A binder at this site on pyrimidine/purine nucleoside phosphorylase has to cover aromatic side chains while satisfying the polar and charged groups scattered among them. The surface is built mostly from strands, and any polar group stripped of its water there needs a new partner.

The target sequence: MLKHNSYFNGSVQSVGFERHGRRQTVGVIDAGEFHFSTEAPERMTVVAGELAVRFDGSQEWRAYPAGTSFEVAGKSGFDVKAAHPTGYLCEFL

The starting nanobody (VHH): QLQLVESGGGLVQAGGSMRLSCAASRNGLINAMGWHRQAPGKQRELVAKIQYLDTTYADSVKGRFTISRDNTKNTVYLQMNSLKVEDTAVYYCAAEYGQDDTLYWGQGTQVTVSS

Structure prediction before any mutation:
Amino acid sequence: MLKHNSYFNGSVQSVGFERHGRRQTVGVIDAGEFHFSTEAPERMTVVAGELAVRFDGSQEWRAYPAGTSFEVAGKSGFDVKAAHPTGYLCEFL
Amino acid sequence: QLQLVESGGGLVQAGGSMRLSCAASRNGLINAMGWHRQAPGKQRELVAKIQYLDTTYADSVKGRFTISRDNTKNTVYLQMNSLKVEDTAVYYCAAEYGQDDTLYWGQGTQVTVSS
Repeated sequence: MLKHNSYFNGSVQSVGFERHGRRQTVGVIDAGEFHFSTEAPERMTVVAGELAVRFDGSQEWRAYPAGTSFEVAGKSGFDVKAAHPTGYLCEFL
Repeated sequence: QLQLVESGGGLVQAGGSMRLSCAASRNGLINAMGWHRQAPGKQRELVAKIQYLDTTYADSVKGRFTISRDNTKNTVYLQMNSLKVEDTAVYYCAAEYGQDDTLYWGQGTQVTVSS
């Protein structure tokens, strides 16, 4: 079943689904800065555009262009910056 | 952990109005907020839900109840007008939170409508 999600007053929109027993979302982050918190560990893959990411506990921003991925521990989080609308895949590990 | 704090319940005469409030403990990945209710001997049912610009209402409350959200305060409101005795129930705030869409509940607030 497809499930629509909307965060940050509409600035982040996604659709959730399950594939081969793994929950996933495909979404778009509009231009801006947002904080994402995690419960389960996640893998984020940028599929269109680029994100700058700063993990909780770090002061360093890292760039993730399309085709790249990063993993975030559960019960943690990260900040994202997008200069333009940016598409992503989130997998729950 | 997300916490939800309801306020505004109480006793009201039929035909009257009441406003419920629910404040969430933090901003972030709040997907949707809403209200459910449970009358004595009945199952808990959705009353109203707001997600971004979309609102959903139970048929029994359409035209009488209005849900709204103040994103700057992470607070959802339920304006209940033209109250009926059958609206008597415990009203629970609910929120869908996180990319994993975890459902959180408030402790509930009693609304009693007297004839």

Every structure and outcome here reflects how a structure prediction model saw the interface, and none was measured at the bench. Residues are numbered sequentially along each chain, not by an antibody scheme. Each candidate was made from the baseline, the best design up to that point, and compared with it.

## Candidate 1

The binder's mutations were Y to N at position 52 in CDR2, with Y to H at 97 and G to Y at 98 in CDR3. The result was a far poorer predicted binder. Y52 had lain against target S6, N9 and G10, Y97 had hydrogen-bonded to target S37, and the G98 backbone to target Y7. The candidate could not be placed reliably, so its new contacts were unknown. The starting design remained the baseline.

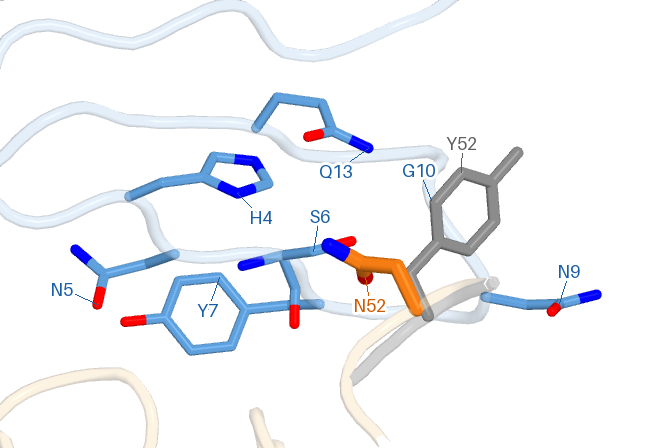
Y to N at position 52, overlaid on the earlier pose near target S6, N9 and G10, with the old side chain gray, the new one orange and target residues blue. These views use one predicted model apiece and draw its polar contacts as dashes; the text counts only contacts that most of the models share.

## Candidate 2

CDR3 received Y to F at position 97, G to D at 98 and D to S at 101, which together were expected to hurt badly. They removed the hydroxyl at 97 and the carboxylate that had paired with target K3, and may have restricted the backbone at 98. No dependable pose emerged to separate these effects.

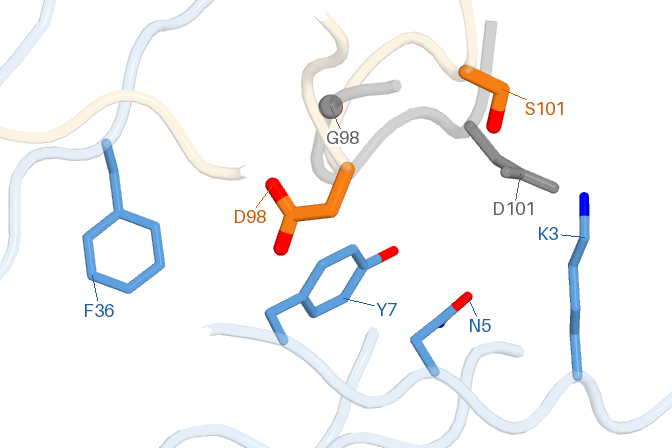
G to D at position 98 and D to S at 101, with target K3, N5, Y7 and F36.

## Candidate 3

L to I at position 29 in CDR1 and Q to S at 51 in CDR2 were predicted to impair binding severely. Binder L29 had nestled against target Y7, F8 and F36, while Q51 had reached the backbone of target H4. Isoleucine branches closer to the main chain and serine is much shorter than glutamine, so either could have spoiled the fit, though the pose was too uncertain to tell.

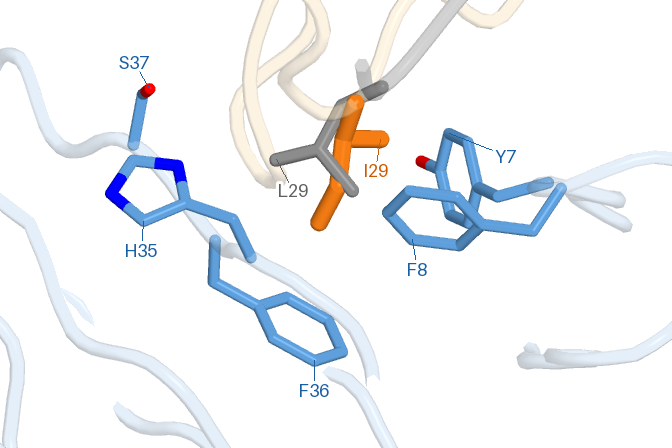
L to I at position 29, beside target Y7, F8 and F36.

## Candidate 4

With Y replacing leucine in CDR1 (L to Y at position 29) and I to V at 30, the nanobody was predicted to bind more tightly. Y29 kept the contacts with target Y7, F8 and F36 and extended to S37. Position 30 only grazed target S6 and Y7 before and after, making the larger ring the likelier contributor, although neither mutation was tested alone.

Binder G28 gained a main-chain hydrogen bond with target F8. Binder Q99 traded its contacts with target F36 and E42 for packing against Y7 and a hydrogen bond to T25. This became the baseline.

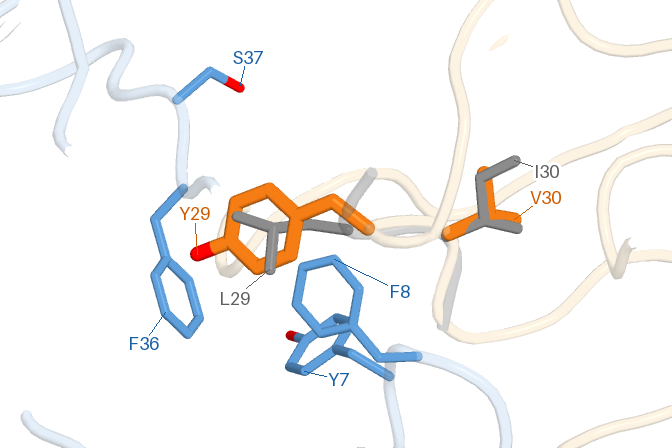
L to Y at position 29 and I to V at 30, with target Y7, F8, F36 and S37.

## Candidate 5

Pairing Q to N at position 51 with Y to H at 97 was predicted to be very damaging. The original residues had hydrogen-bonded to the target's H4 backbone and S37, respectively. Both replacements can form such bonds, but at shorter reach, and without a trustworthy pose it was unclear whether either did.

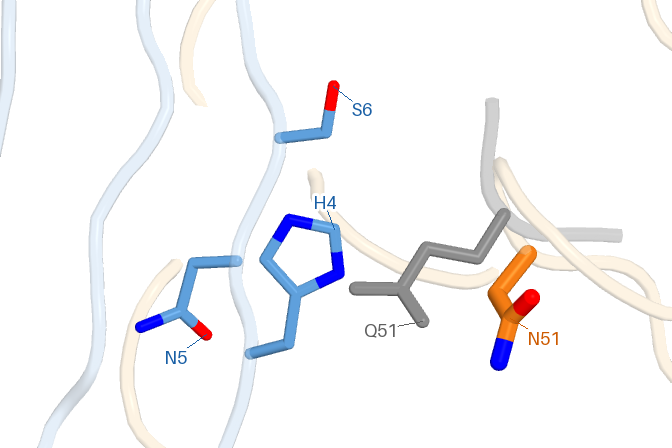
Q to N at position 51, near target H4, N5 and S6.

## Candidate 6

This candidate combined G to D at position 28, Y to R at 29 and Q to I at 51, and was predicted to bind far more weakly. D28 touched target F8 but lacked glycine's main-chain bond to it. R29 kept contact with target Y7, bonded to the S37 backbone and formed a salt bridge with E42, while giving up F8 and F36. I51 lost the bond to target H4, and binder G98 and Q99 lost contacts too. The new salt bridge apparently could not repay the lost packing and hydrogen bonds.

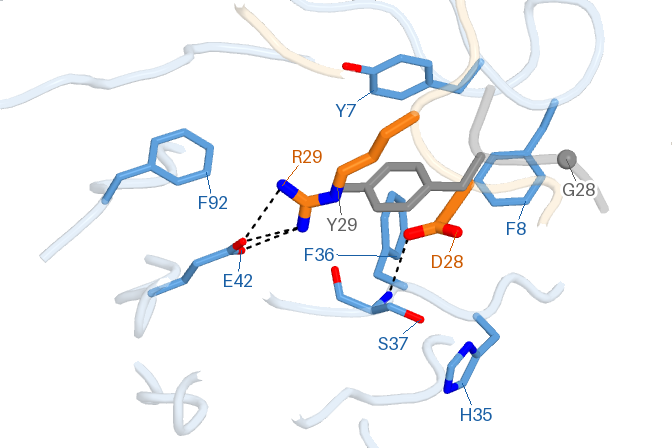
Y to R at position 29 and G to D at 28, with target Y7, F8, F36, S37 and E42.

## Candidate 7

N to G at position 31 in CDR1 and D to S at 100 in CDR3 gave a much poorer predicted binder, with no settled pose. Binder N31 had rested against target N5 and Y7 and hydrogen-bonded to N5 and the S6 backbone, whereas D100 had only brushed target R23 and E39. Losing the well-connected amide seemed the likelier cause.

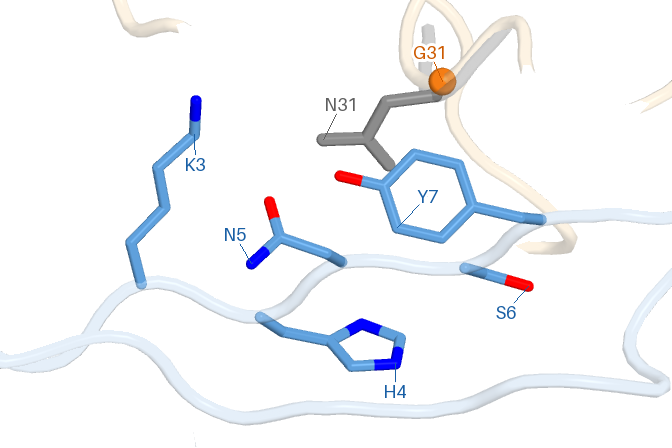
N to G at position 31, facing target N5, S6 and Y7.

## Candidate 8

N to Q at position 31, together with Q to L at 99, was expected to hurt greatly. The extra methylene at 31 may have pushed the amide out of register with target N5 and S6. Binder Q99 had contacted target Y7 and F92 and made a side-chain hydrogen bond to T25, which leucine cannot do. The modelled complex was too uncertain to check either idea.

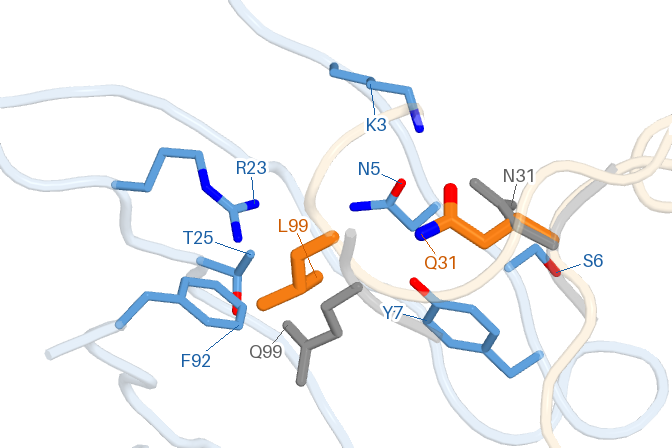
Q to L at position 99 and N to Q at 31, overlaid on the earlier pose with target N5, Y7, T25 and F92.

## Candidate 9

The mutations N to W at position 31 and Y to D at 97 were predicted to impair binding sharply, and left the nanobody's placement unresolved. A bulky indole probably could not reproduce the bonds of the small amide to target N5 and S6. Aspartate at 97 also put a short, charged group where tyrosine had reached target S37.

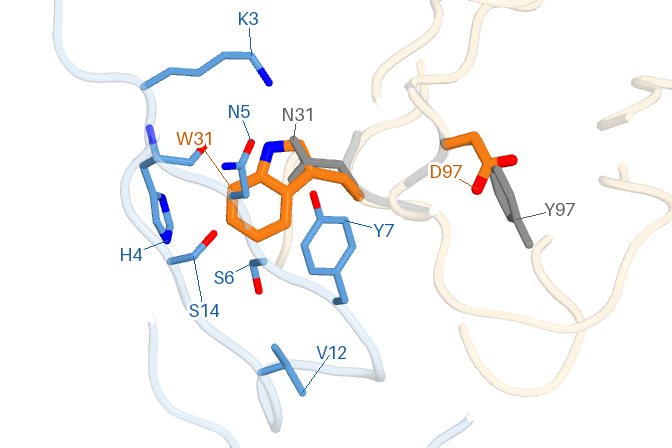
N to W at position 31 and Y to D at 97, overlaid on the earlier pose with target N5, S6 and Y7.

## Candidate 10

After Y to T at position 97 and G to L at 98, the design was predicted to bind much more weakly. No reliable pose was found. Threonine may have fallen short of target S37, and leucine may have crowded the spot where the glycine backbone bonded to target Y7, as tyrosine and aspartate might have done earlier.

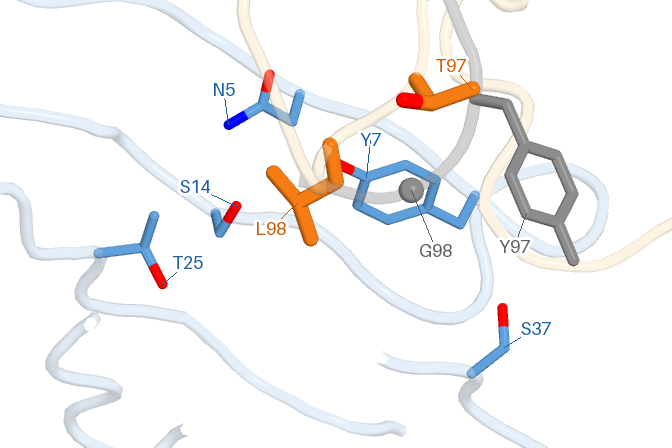
G to L at position 98 and Y to T at 97, overlaid on the earlier pose with target Y7, T25 and S37.

## Candidate 11

R to S at position 26 in CDR1 and Y to K at 52 were predicted to be highly damaging. Binder R26 had scarcely met target S37, so suspicion fell on position 52, where flexible lysine replaced a flat ring lying over target S6, N9 and G10. This remained an inference, since the new complex was poorly defined.

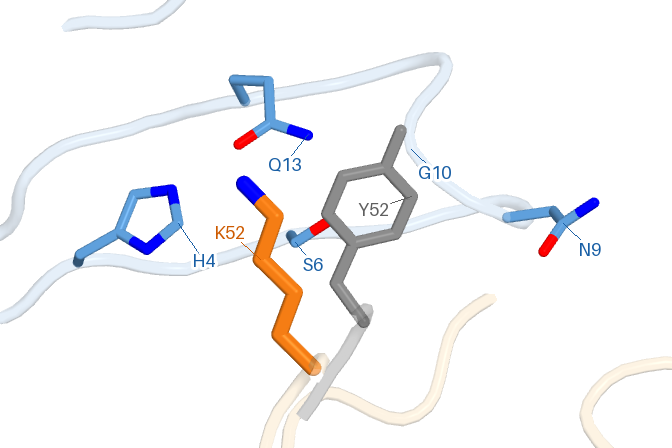
Y to K at position 52, near target S6, N9 and G10.

## Candidate 12

In CDR3, D to S at position 100 and Y to R at 104 were predicted to be advantageous. Y104 had only skimmed target E39, but R104 formed a salt bridge with it. S100 stayed marginal, yet removed a negative charge near the same glutamate, so both mutations plausibly improved the charge match. Binder D101 gained a salt bridge with target R23, while Q99 let go of target Y7 and T25. Both mutations were carried into the new baseline.

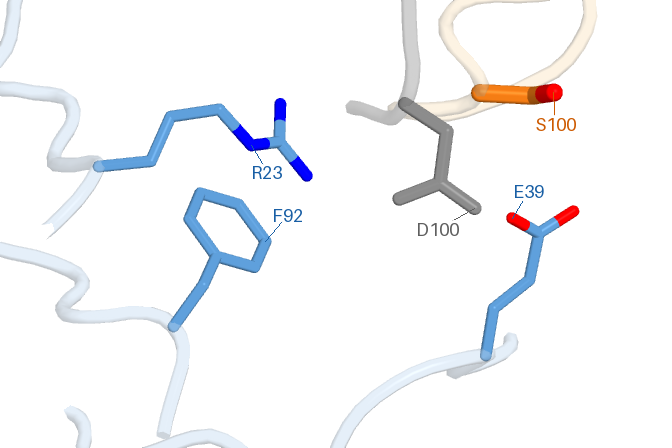
D to S at position 100, with target R23, E39 and F92.

## Candidate 13

Y to G at position 52 and Y to H at 97 produced a far poorer predicted binder. Glycine left target S6, N9 and G10 without their ring, while position 97 made only glancing contact with target S37 either way. The hydrogen bond from binder framework residue N71 to target N9 disappeared, as did the bridge from binder D101 to target R23. The contacts pointed mainly to position 52.

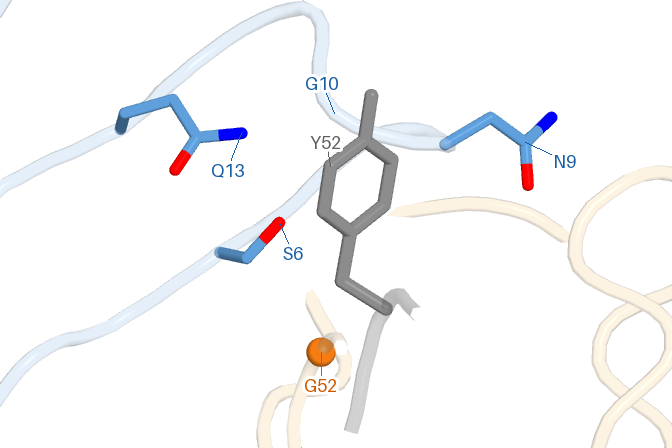
Y to G at position 52, with target S6, N9, G10 and Q13.

## Candidate 14

V to I at position 30, N to G at 31 and Q to N at 51 were together expected to hurt severely. The first merely restored a peripheral starting residue. The others removed or shortened the amides that had held the target strand from H4 to Y7, which may explain why no convincing pose remained.

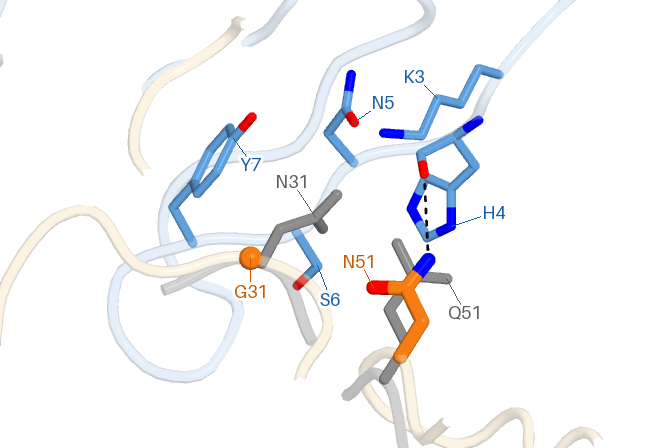
N to G at position 31 and Q to N at 51, along target H4, N5, S6 and Y7.

## Candidate 15

Carrying Y to L at position 29 and Y to G at 52, this candidate was predicted to bind far more weakly and could not be positioned with confidence. Leucine had already fitted against target Y7, F8 and F36 in the starting design, so removing the ring from target S6, N9 and G10 was the stronger suspect.

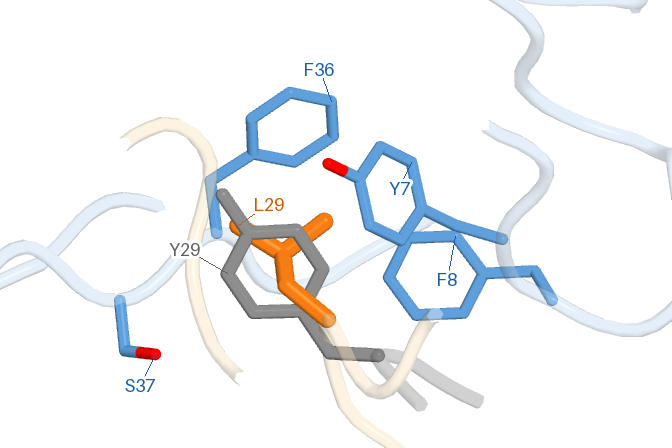
Y to L at position 29, beside target Y7, F8, F36 and S37.

## Candidate 16

Y to F at position 52 and S to G at 100 were predicted to impair binding greatly. Phenylalanine retained the ring that had covered target S6, N9 and G10, and S100 had hardly touched target E39, so the old contacts did not explain the result. The missing hydroxyl or a looser CDR3 could have mattered, but there was no firm pose to inspect.

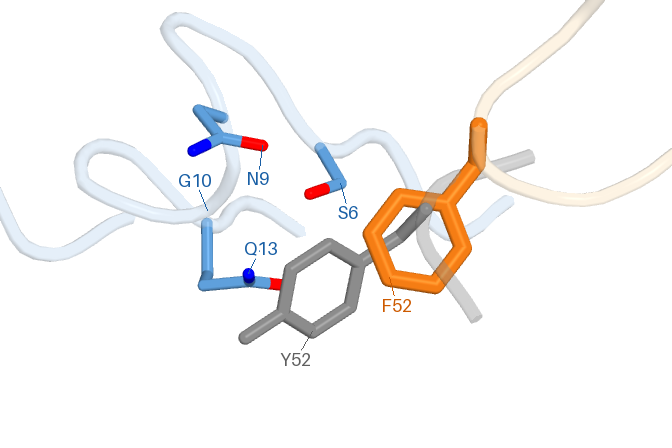
Y to F at position 52, near target S6, N9, G10 and Q13.

## Candidate 17

Combining Y to L at position 29 with Q to N at 51 made a much poorer predicted binder, of uncertain placement. Leucine offered less surface to the target around F36 and S37, and asparagine less reach toward the H4 backbone. Their shares of the loss could not be separated.

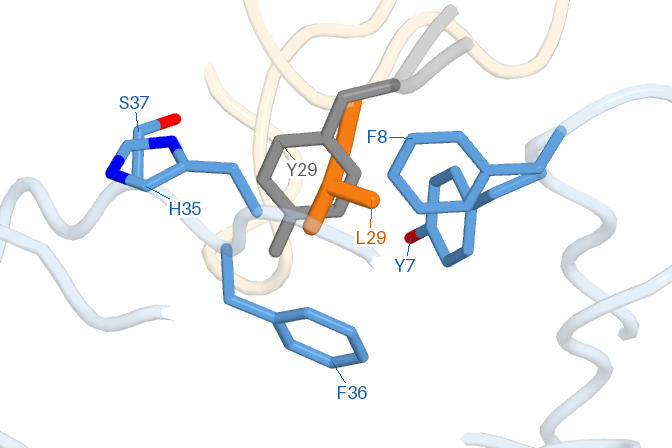
Y to L at position 29, with target Y7, F8, H35, F36 and S37.

## Candidate 18

Q to N at position 51 and Y to G at 52 were predicted to be strongly damaging. N51 still bonded to the backbone of target H4, so the shorter amide could reach after all. G52 made no lasting contact, and binder N71 and D101 again lost target N9 and R23. The resemblance to candidate 13 implicated the missing tyrosine.

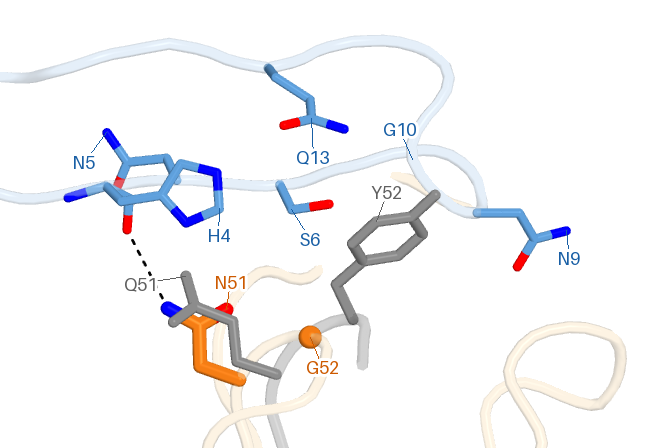
Y to G at position 52 and Q to N at 51, with target H4, S6, N9 and G10.

## Candidate 19

Y to L at position 29, Y to H at 97 and D to G at 101 were predicted to improve binding. L29 kept the packing against target Y7, F8 and F36, and its backbone bonded to S37. Where Y97 had only grazed target S37, H97 lay against both S37 and E39 and hydrogen-bonded to them. G101 gave up the salt bridge with target R23.

Binder Q99 gained packing against target F36 and hydrogen bonds to E42 and Y88, while the backbone bonds from binder G28, G98 and Q99 to target F8, Y7 and R23 were lost. L29 and H97 had each appeared in poorer candidates, so their company evidently mattered. Glycine may have let CDR3 settle differently, but no mutation was isolated. This became the baseline.

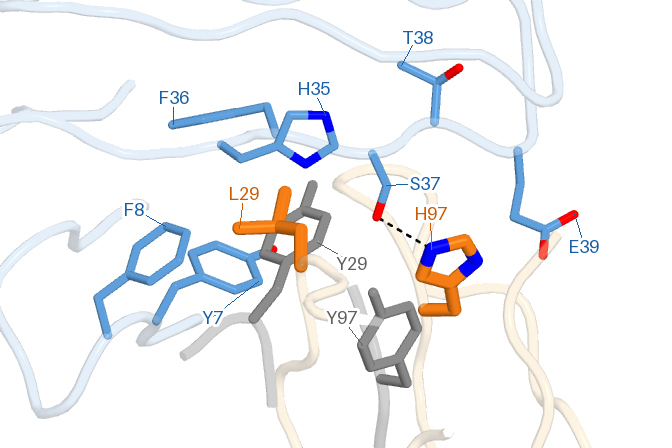
Y to L at position 29 and Y to H at 97, with target Y7, F8, F36, S37 and E39.

## The resulting design

Candidate 19 was the best overall, a far better predicted binder than the start, with a confidently modelled interface. It retained I to V at position 30, Y to H at 97, D to S at 100, D to G at 101 and Y to R at 104.

Its sequence: QLQLVESGGGLVQAGGSMRLSCAASRNGLVNAMGWHRQAPGKQRELVAKIQYLDTTYADSVKGRFTISRDNTKNTVYLQMNSLKVEDTAVYYCAAEHGQSGTLRWGQGTQVTVSS

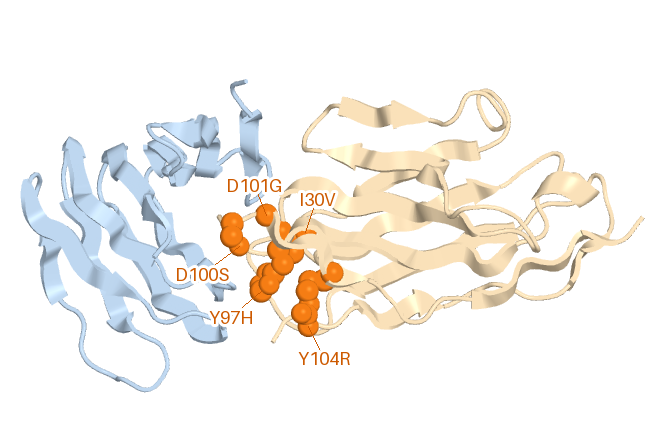
The whole final complex, with the target pale blue, the binder pale orange and side chains that differ from the start as orange spheres.

## What this target wants

Along the target's H4 to G10 stretch, the predictions favored amides at binder positions 31 and 51, bonding to the backbone, and tyrosine at 52 lying over S6, N9 and G10. Binder N71 and E96 supported these by engaging target N9 and K3. The target's aromatic patch of Y7, F8 and F36 suited leucine or tyrosine at binder position 29, depending on the rest of the design.

In CDR3, the predictions favored glutamine at 99, which lay against target F36, Y88, C90 and F92 while bonding to E42 and Y88. Around target E39, they preferred histidine at 97, neutral serine at 100 and arginine at 104, although that arginine also sat near the like charge of target K75.

The predictions disfavored every candidate that replaced binder N31, Q51, Y52 or G98, even conservatively. Those mutations always came with others, so the case for preserving each residue rests on a recurring pattern. Salt bridges alone were a poor guide: one was gained in a much poorer predicted binder, and another was given up in the best.